# Nanobody design against a DnaB-like N-terminal domain

The starting design was a 120-residue nanobody (VHH) modelled against a DNA helicase DnaB-like N-terminal domain-containing protein from an Acidobacteriota bacterium. The target sequence may represent only one domain of that protein.

Target: MDEAERHLSTAEMERSLLAALCASALDPQTHAEILERLAVHTYANPDHKVIFGALLKMPRASAQHIRETLSARLTLLGFPDIDVEPIFELAPPSPERIRTLLHQLSR

Starting nanobody: EVQLAESGGGLVEPGGSLRLSCAASGRIDDIAGMGWGRQAPGKQRELVATIFVNGIIVYVDSVKGRFTISRDNAKNTVYLQMNSLKPEDTAVYYCNALQFSDFGPFERSWGQGTQVTVSS

Co-folded model of the target and the binder:
């Protein structure tokens, strides 16, 4: 059991959903549900909001392509200081975990 | 600042159809998605349909299979085709746009709304 994820903060939940968007195996409906939830979400970590914006402009792409291009896109948006490594260090959540996170963020 | 102009609401019998339109003008360069929300009397506004700039479309469950969102990029206009309308669909329908800027904050802007009434 992953005890560290049992009581996630809002920022940790944001990071986990962003990691899911960066994964290559996300089915289209789950992808759309994450986008809609994060688009209306009030962000605890403002860097996560900017990362989300950059991801919204990307077509669905491989995890490798996202990893290679995300920092450059953030720099073009005016945020060269944002560190994306915490997103890519996190194992992407399972589909069932994603559904739980979406429910928790909706309250 | 983005301006959103809705049209196409009206009165229709159950089982009928309506098509809503929403044209975006003004500051449109940073639109990341457009869509529709609705607010029925005595209820909170809910999102109904969104089309993101990457082509992904989301619907609320109650309208899946009946409503279709589409976008004309050349006109910066989004459409909501509403088929098989039910009395439960009666609401003010609001166009919305999700925007971001180079400095990162997202905002969702709303239009003034168009009334849709489904009654026998």
């Amino acid at each position: 059991m992953d005890e560290a994820e049992r009581h996630l903060s809002t920022a940790e939940m944001e990071r986990s959903l962003l990691a899911a968007l960066c994964a290559s195996a996300l089915d289209p409906q789950t992808h759309a549900e994450i986008l809609e939830r994060l688009a209306v979400h009030t962000y605890a970590n403002p860097d996560h909001k900017v990362i989300f914006g950059a991801l919204l402009k990307m077509p669905r792409a491989s995890a490798q392509h996202i990893r290679e291009t995300l920092s450059a896109r953030l720099t073009l948006l005016g945020f060269p200081d944002i560190d994306v490594e915490p997103i890519f260090e996190l194992a992407p959540p399972s589909p069932e975990r994603i559904r739980t996170l979406l429910h928790q963020l909706s309250r | 600042e983005v301006q959103l102009a809705e049209s196409g609401g009206g009165l229709v019998e159950p089982g009928g159809s309506l098509r809503l339109s929403c044209a975006a003008s003004g500051r449109i360069d940073d639109i990341a998605g457009m869509g529709w929300g609705r607010q029925a009397p005595g209820k909170q506004r809910e999102l109904v349909a969104t089309i993101f700039v990457n082509g992904i479309i989301v619907y609320v469950d109650s309208v899946k299979g009946r409503f279709t969102i589409s976008r004309d990029n050349a006109k910066n206009t989004v459409y909501l085709q509403m088929n098989s309308l039910k009395p439960e669909d009666t609401a003010v329908y609001y166009c919305n746009a999700l925007q971001f800027s180079d400095f990162g904050p997202f905002e969702r802007s709303w239009g003034q709304g168009t009334q849709v009434t489904v009654s026998s």

All structures and binding effects described here were computed, and none should be taken as a laboratory result. Residues are numbered sequentially along each chain, without an antibody numbering scheme.

The nanobody sat against a largely helical surface. In CDR2, Thr50 hydrogen-bonded to target Glu36, while Phe52, Ile56 and Val58 together covered target His31, Ala32, Leu35, Glu36, Leu56 and Arg60. In CDR3, Leu98 lay against target Ala39, Phe100 against target Lys57, and Phe106 against target Phe52 and Leu56. Arg108 formed a salt bridge with target Glu36.

Each candidate added one mutation to the working design, the best one up to that point, and was compared with it.

## 1. P105W

P105W was predicted to be deleterious and was not kept. Pro105 in CDR3 had only grazed target Lys49, and with tryptophan there the nanobody could not be placed reliably. Exchanging a small, rigid residue for a bulky one may have disturbed the loop, but there were no dependable contacts to confirm this.

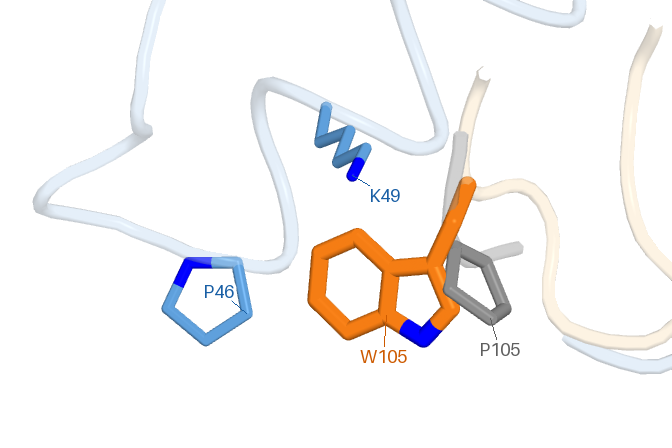
P105W near target Pro46 and Lys49, with the old side chain in gray, the new one in orange and target residues in blue. These views use one predicted model apiece and draw its polar contacts as dashes; the text goes by what most predictions agree on, which may be fewer bonds.

## 2. I56Y

I56Y outperformed the starting design in silico by a wide margin and became the working design. Ile56 in CDR2 had rested on target His31, Ala32, Leu35 and Arg60. Tyrosine kept all four and also reached Pro28, while binder Phe100 gained contact with target Leu56. A broad aromatic ring probably covered this patch more fully than a short branched chain could.

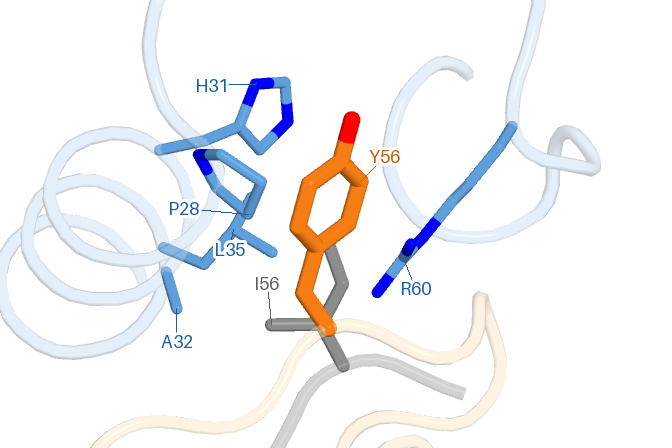
I56Y with target Pro28, His31, Ala32, Leu35 and Arg60.

## 3. L98E

L98E was predicted to bind much more weakly and was discarded. Leu98 in CDR3 had lain against target Ala39, whereas the glutamate variant gave no trustworthy binding geometry. A likely cost was placing a negative charge beside an alanine methyl group, which cannot compensate for lost water.

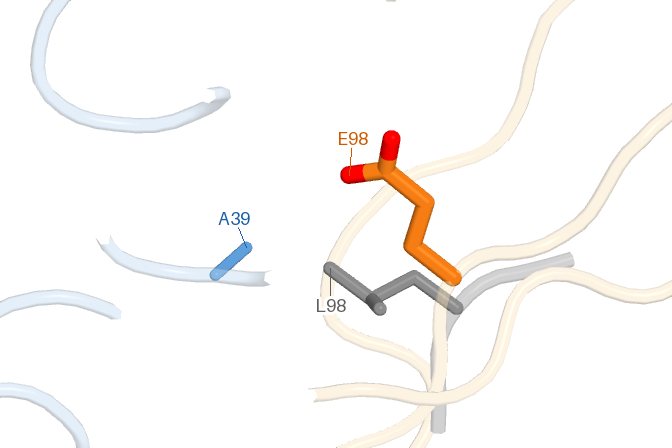
L98E beside target Ala39.

## 4. D102L

D102L was superior by the score and was carried forward. Asp102 in CDR3 had made no lasting contact, but leucine settled against target Val50 and Phe79. Binder Phe52 also gained target Ala32, although binder Leu98 and Phe100 loosened from target Ala39 and Lys57, respectively. The gain plausibly came from giving two hydrophobic target side chains a nonpolar partner.

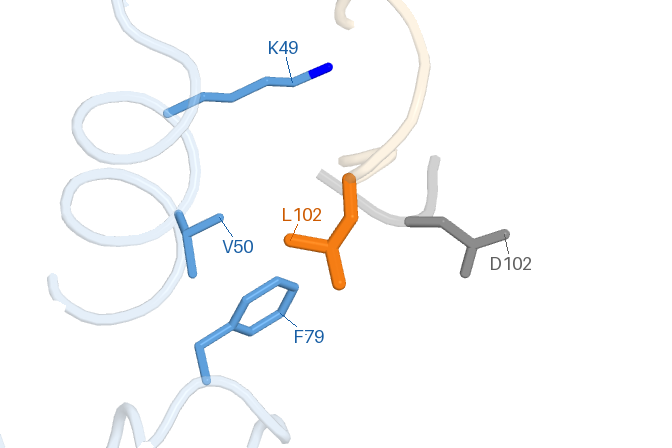
D102L with target Lys49, Val50 and Phe79, the old binder overlaid on the new pose.

## 5. G55Y

G55Y underperformed in silico, so glycine stayed. Gly55 in CDR2 had brushed target Arg60, and tyrosine found no stable partner, though binder Leu98 regained target Ala39. The contacts did not explain the decline. The loop may need a backbone shape that glycine adopts more easily.

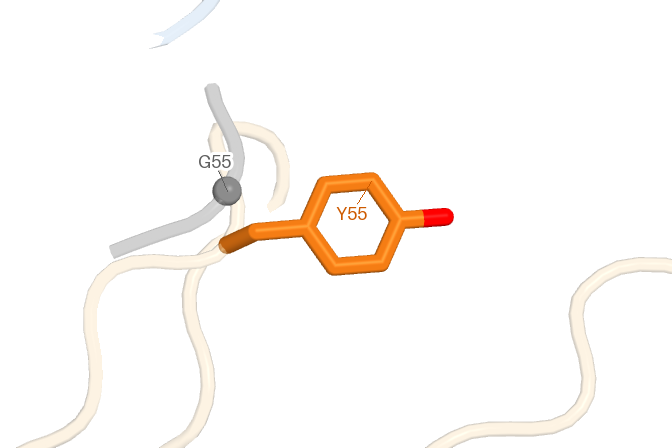
G55Y, with no target residue near enough to be drawn.

## 6. L98Y

L98Y was expected to hurt and was set aside. Leu98 was only lightly touching target Ala39 in the working design. Tyrosine instead lay against target Glu36 and hydrogen-bonded to it, while the salt bridge from binder Arg108 to that glutamate disappeared. The new hydrogen bond apparently did not make up for the lost charge pair and the poorer fit of a ring here.

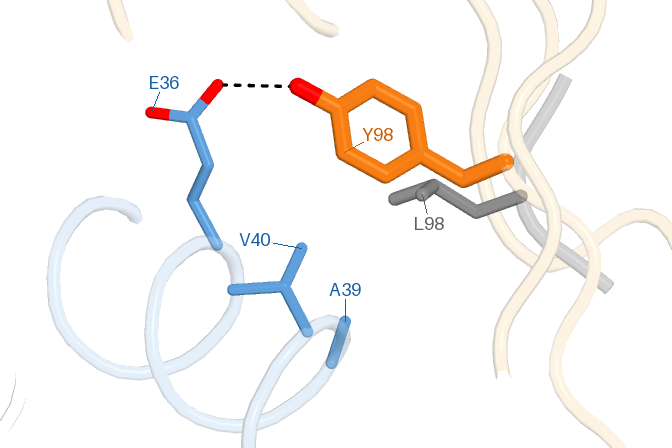
L98Y with target Glu36, Ala39 and Val40.

## 7. R108L

R108L was far inferior by the score, and arginine was retained. Leucine at this CDR3 position lost the salt bridge to target Glu36 and made no persistent contact of its own. Binder Phe52, Asn54 and Lys64 also came away from target Ala32, Leu56 and Gln29, respectively. Binder Tyr56 gained a hydrogen bond to target Arg60 and binder Leu98 returned to target Ala39, but these seemed poor compensation for losing a positive charge near the glutamate.

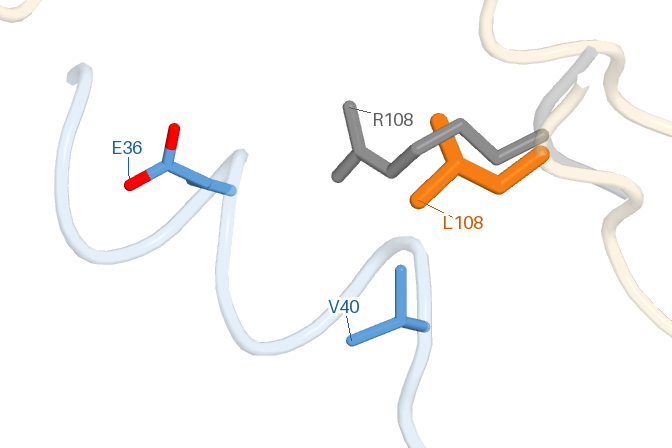
R108L with target Glu36 and Val40.

## 8. I57L

I57L was predicted to bind more weakly and was dropped. Ile57 in CDR2 had skimmed target Pro28, Gln29 and Ala32, while leucine skimmed only Pro28. Binder Asn54 lost target Leu56, and binder Leu102 lost target Phe79 but gained a backbone hydrogen bond to Lys49. Binder Phe100 picked up target Ala39. These scattered changes suggested that isoleucine helped position the binder, though no single contact explained the result.

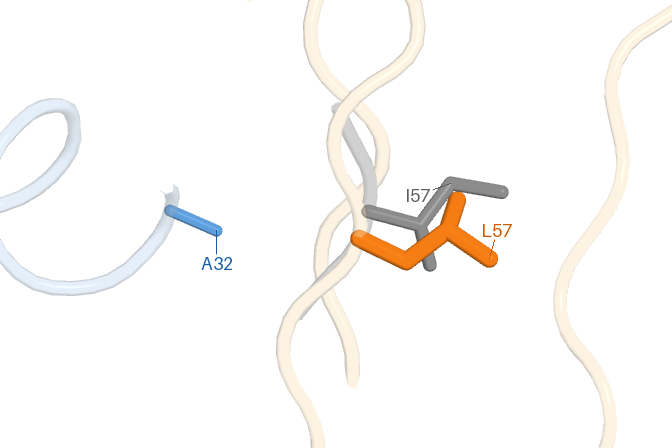
I57L near target Ala32.

## 9. T50I

T50I was predicted to be deleterious, leaving the working design unchanged. Thr50 in CDR2 had both pressed against target Glu36 and hydrogen-bonded to it. Isoleucine, which has no hydroxyl, made only glancing contact. Binder Phe100 gained target Ala39, and binder Leu102 lost target Phe79. The simplest reading was that the glutamate favored a small hydrogen-bond donor here.

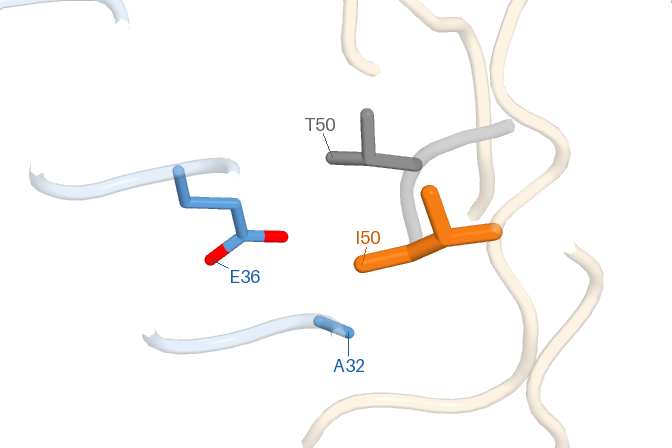
T50I with target Ala32 and Glu36.

## 10. F106P

F106P was predicted to bind much more tightly and joined I56Y and D102L in the working design. Phe106 in CDR3 had contacted target Ala39, Phe52 and Leu56, whereas proline touched Val40. Its neighbors gained ground: binder Leu98 now met target Ala39 and Val40, and binder Phe100 met Ala39. Removing the large ring may have let them seat better, and a second proline next to binder Pro105 may have stiffened the loop.

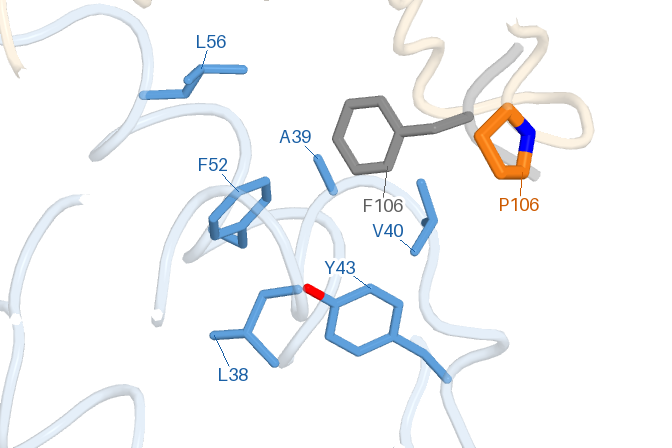
F106P with target Leu38, Ala39, Val40, Tyr43, Phe52 and Leu56.

## 11. F100R

F100R underperformed badly in silico and was rejected. Phe100 in CDR3 was by now nestled among target Ala39, Lys49, Phe52, Gly53 and Leu56. With arginine, no reliable complex emerged. A flexible, positively charged chain was probably a poor match for a mostly nonpolar site bordered by lysines.

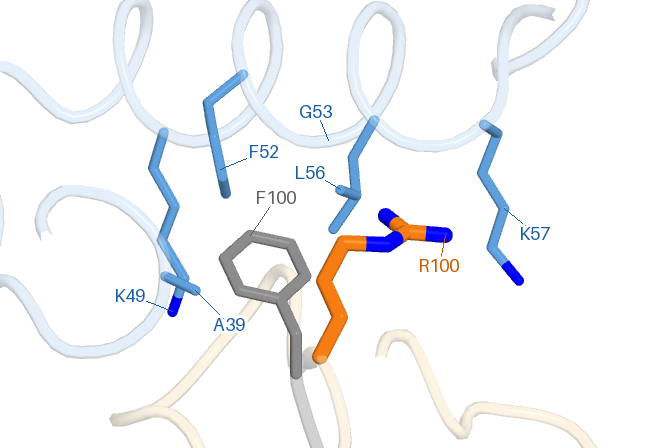
F100R with target Ala39, Lys49, Phe52, Gly53, Leu56 and Lys57.

## 12. Y56P

Y56P was inferior by the score, so tyrosine stayed. Proline at this CDR2 position kept target His31, Ala32 and Leu35 but fell short of Pro28 and Arg60. Binder Val58 also lost target Glu33, while binder Asn54 gained hydrogen bonds to the backbone of target Leu55 and Met58. Like the original isoleucine, proline appeared too small to span the whole patch.

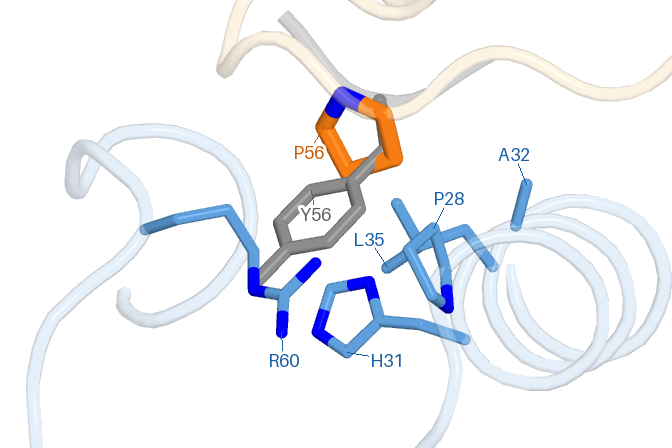
Y56P with target Pro28, His31, Ala32, Leu35 and Arg60.

## 13. G104N

G104N was predicted to be neutral and was not adopted. Glycine and asparagine at this CDR3 position both hydrogen-bonded to target Lys49 through their backbone. That bond needed no side chain, which probably explained the tolerance.

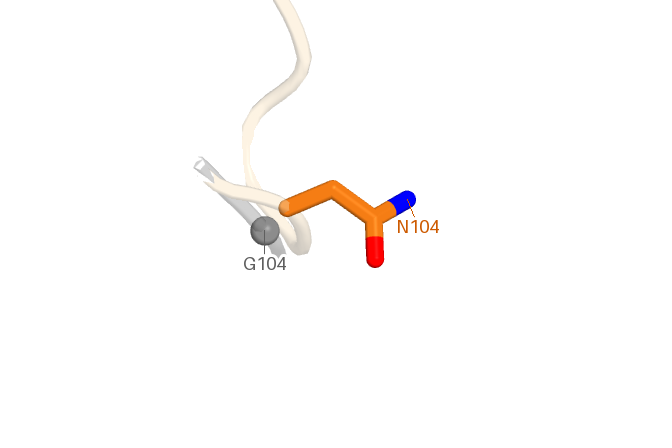
G104N, with no target residue within drawing range.

## 14. Y56F

Y56F performed about as well in silico as the working design, which kept its tyrosine. Phenylalanine preserved the CDR2 contacts with target Pro28, His31, Ala32, Leu35 and Arg60, and binder Asn54 added a hydrogen bond to the backbone of target Met58. Since only the hydroxyl had been removed, the benefit at this position seemed to come from the ring.

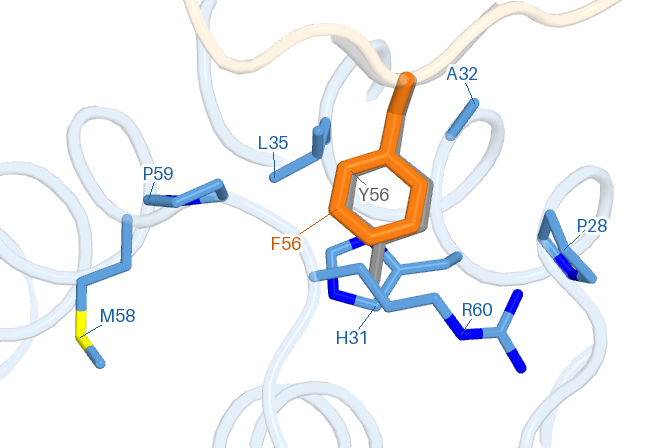
Y56F with target Pro28, His31, Ala32, Leu35, Met58, Pro59 and Arg60.

## 15. L102I

L102I was expected neither to help nor to hurt, and leucine remained. Both residues at this CDR3 position made a backbone hydrogen bond to target Lys49 and touched Val50. Leucine also leaned on Lys49, while isoleucine reached Phe79 instead. The site appeared to reward a hydrophobic chain of this size with either branching pattern.

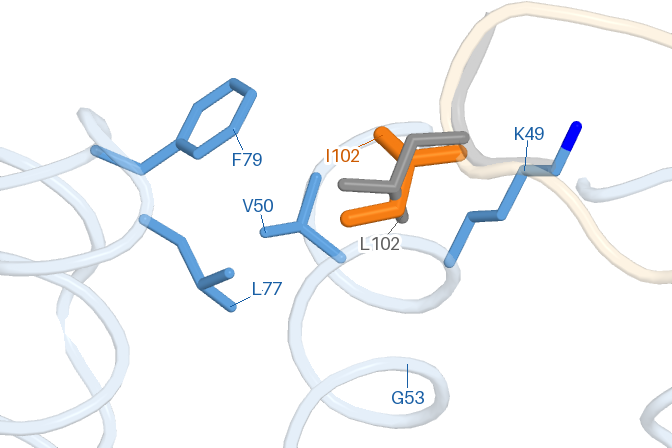
L102I with target Lys49, Val50, Gly53, Leu77 and Phe79.

## 16. N54F

N54F was predicted to be strongly deleterious and was discarded. Asn54 in CDR2 had rested on target Leu56 and hydrogen-bonded to its backbone. Phenylalanine lay against target Lys57, Met58 and Pro59 instead, and binder Val53 also lost target Leu56. The ring touched more residues, but it could not supply the hydrogen bond that likely anchored the loop at the end of this target helix.

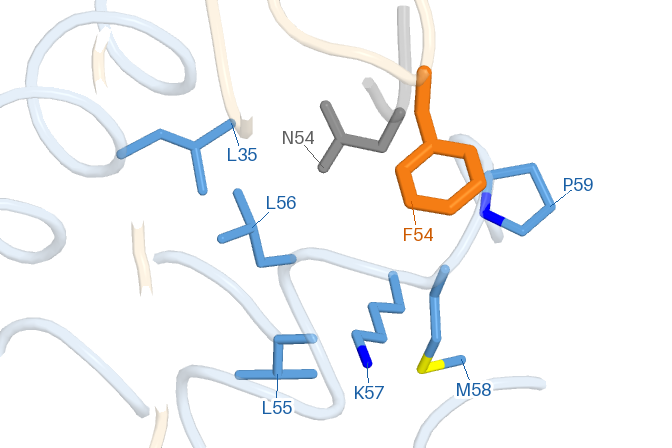
N54F with target Leu35, Leu55, Leu56, Lys57, Met58 and Pro59.

## 17. L98F

L98F was far inferior by the score and was not kept. Leu98 in CDR3 had contacted both target Ala39 and Val40, but phenylalanine held only Ala39. That one loss hardly explained so large a drop. Together with the tyrosine result, it suggested that a rigid ring was the wrong shape for this spot.

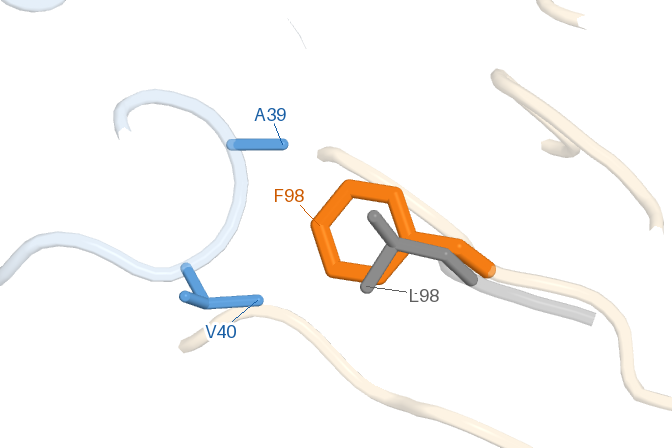
L98F with target Ala39 and Val40.

## 18. L98N

L98N was expected to hurt, and leucine was retained. Asparagine gave up the CDR3 contacts with target Ala39 and Val40 and formed no stable replacement. Although close to leucine in size, its polar amide presumably had little to offer these two nonpolar side chains.

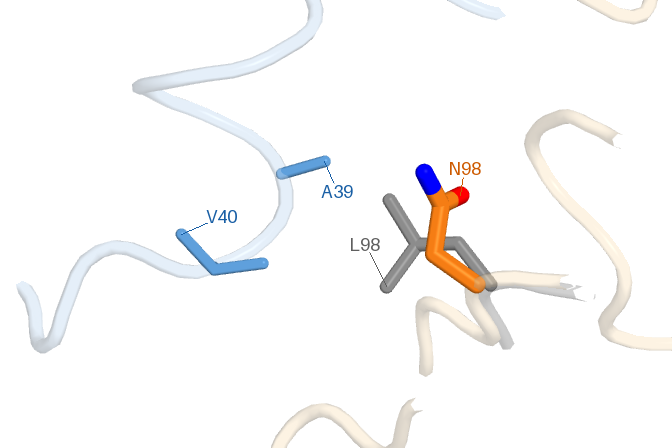
L98N with target Ala39 and Val40.

## The resulting design

The best design overall carried I56Y + D102L + F106P. It was far superior to the starting nanobody by the score, and its interface was predicted with confidence.

Final nanobody: EVQLAESGGGLVEPGGSLRLSCAASGRIDDIAGMGWGRQAPGKQRELVATIFVNGYIVYVDSVKGRFTISRDNAKNTVYLQMNSLKPEDTAVYYCNALQFSLFGPPERSWGQGTQVTVSS

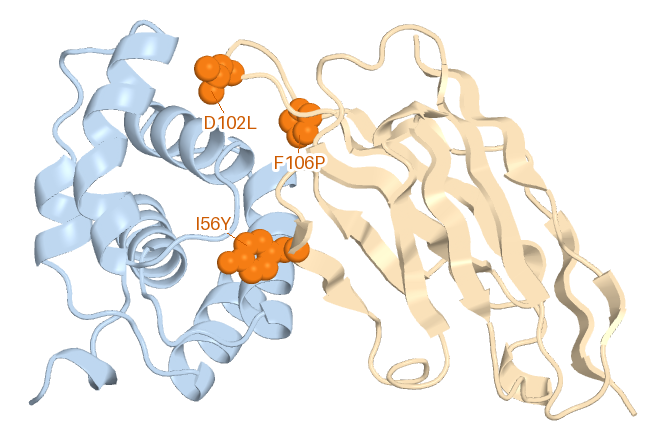
The whole final complex, with the target in pale blue, the binder in pale orange and the side chains changed from the start as orange spheres.

## What the target wants from a binder

In CDR2, the predictions favored an aromatic ring at position 56, either tyrosine or phenylalanine, spanning target Pro28, His31, Ala32, Leu35 and Arg60. Binder Phe52 and Val58 covered the adjoining helix surface but were never varied. Small polar side chains were preferred where they made specific hydrogen bonds: binder Thr50 to target Glu36, and binder Asn54 to the backbone of target Leu56.

In CDR3, they favored nonpolar side chains of the right shape: leucine at 98 against target Ala39 and Val40, phenylalanine at 100 among target Ala39, Phe52, Gly53 and Leu56, and leucine or isoleucine at 102 against target Val50. Proline was much preferred to phenylalanine at 106. The backbone of binder residues 101, 102 and 104 hydrogen-bonded to target Lys49. Binder Arg108 was worth keeping when tested, although its salt bridge was not among the final design's contacts.

The predictions argued against charge at binder positions 98 and 100, amides or rings at 98, and hydrophobic replacements for Thr50, Asn54 or Arg108. They also disfavored large aromatics in place of binder Gly55 or Pro105, and leucine in place of Ile57, even though those residues had little direct contact with the target.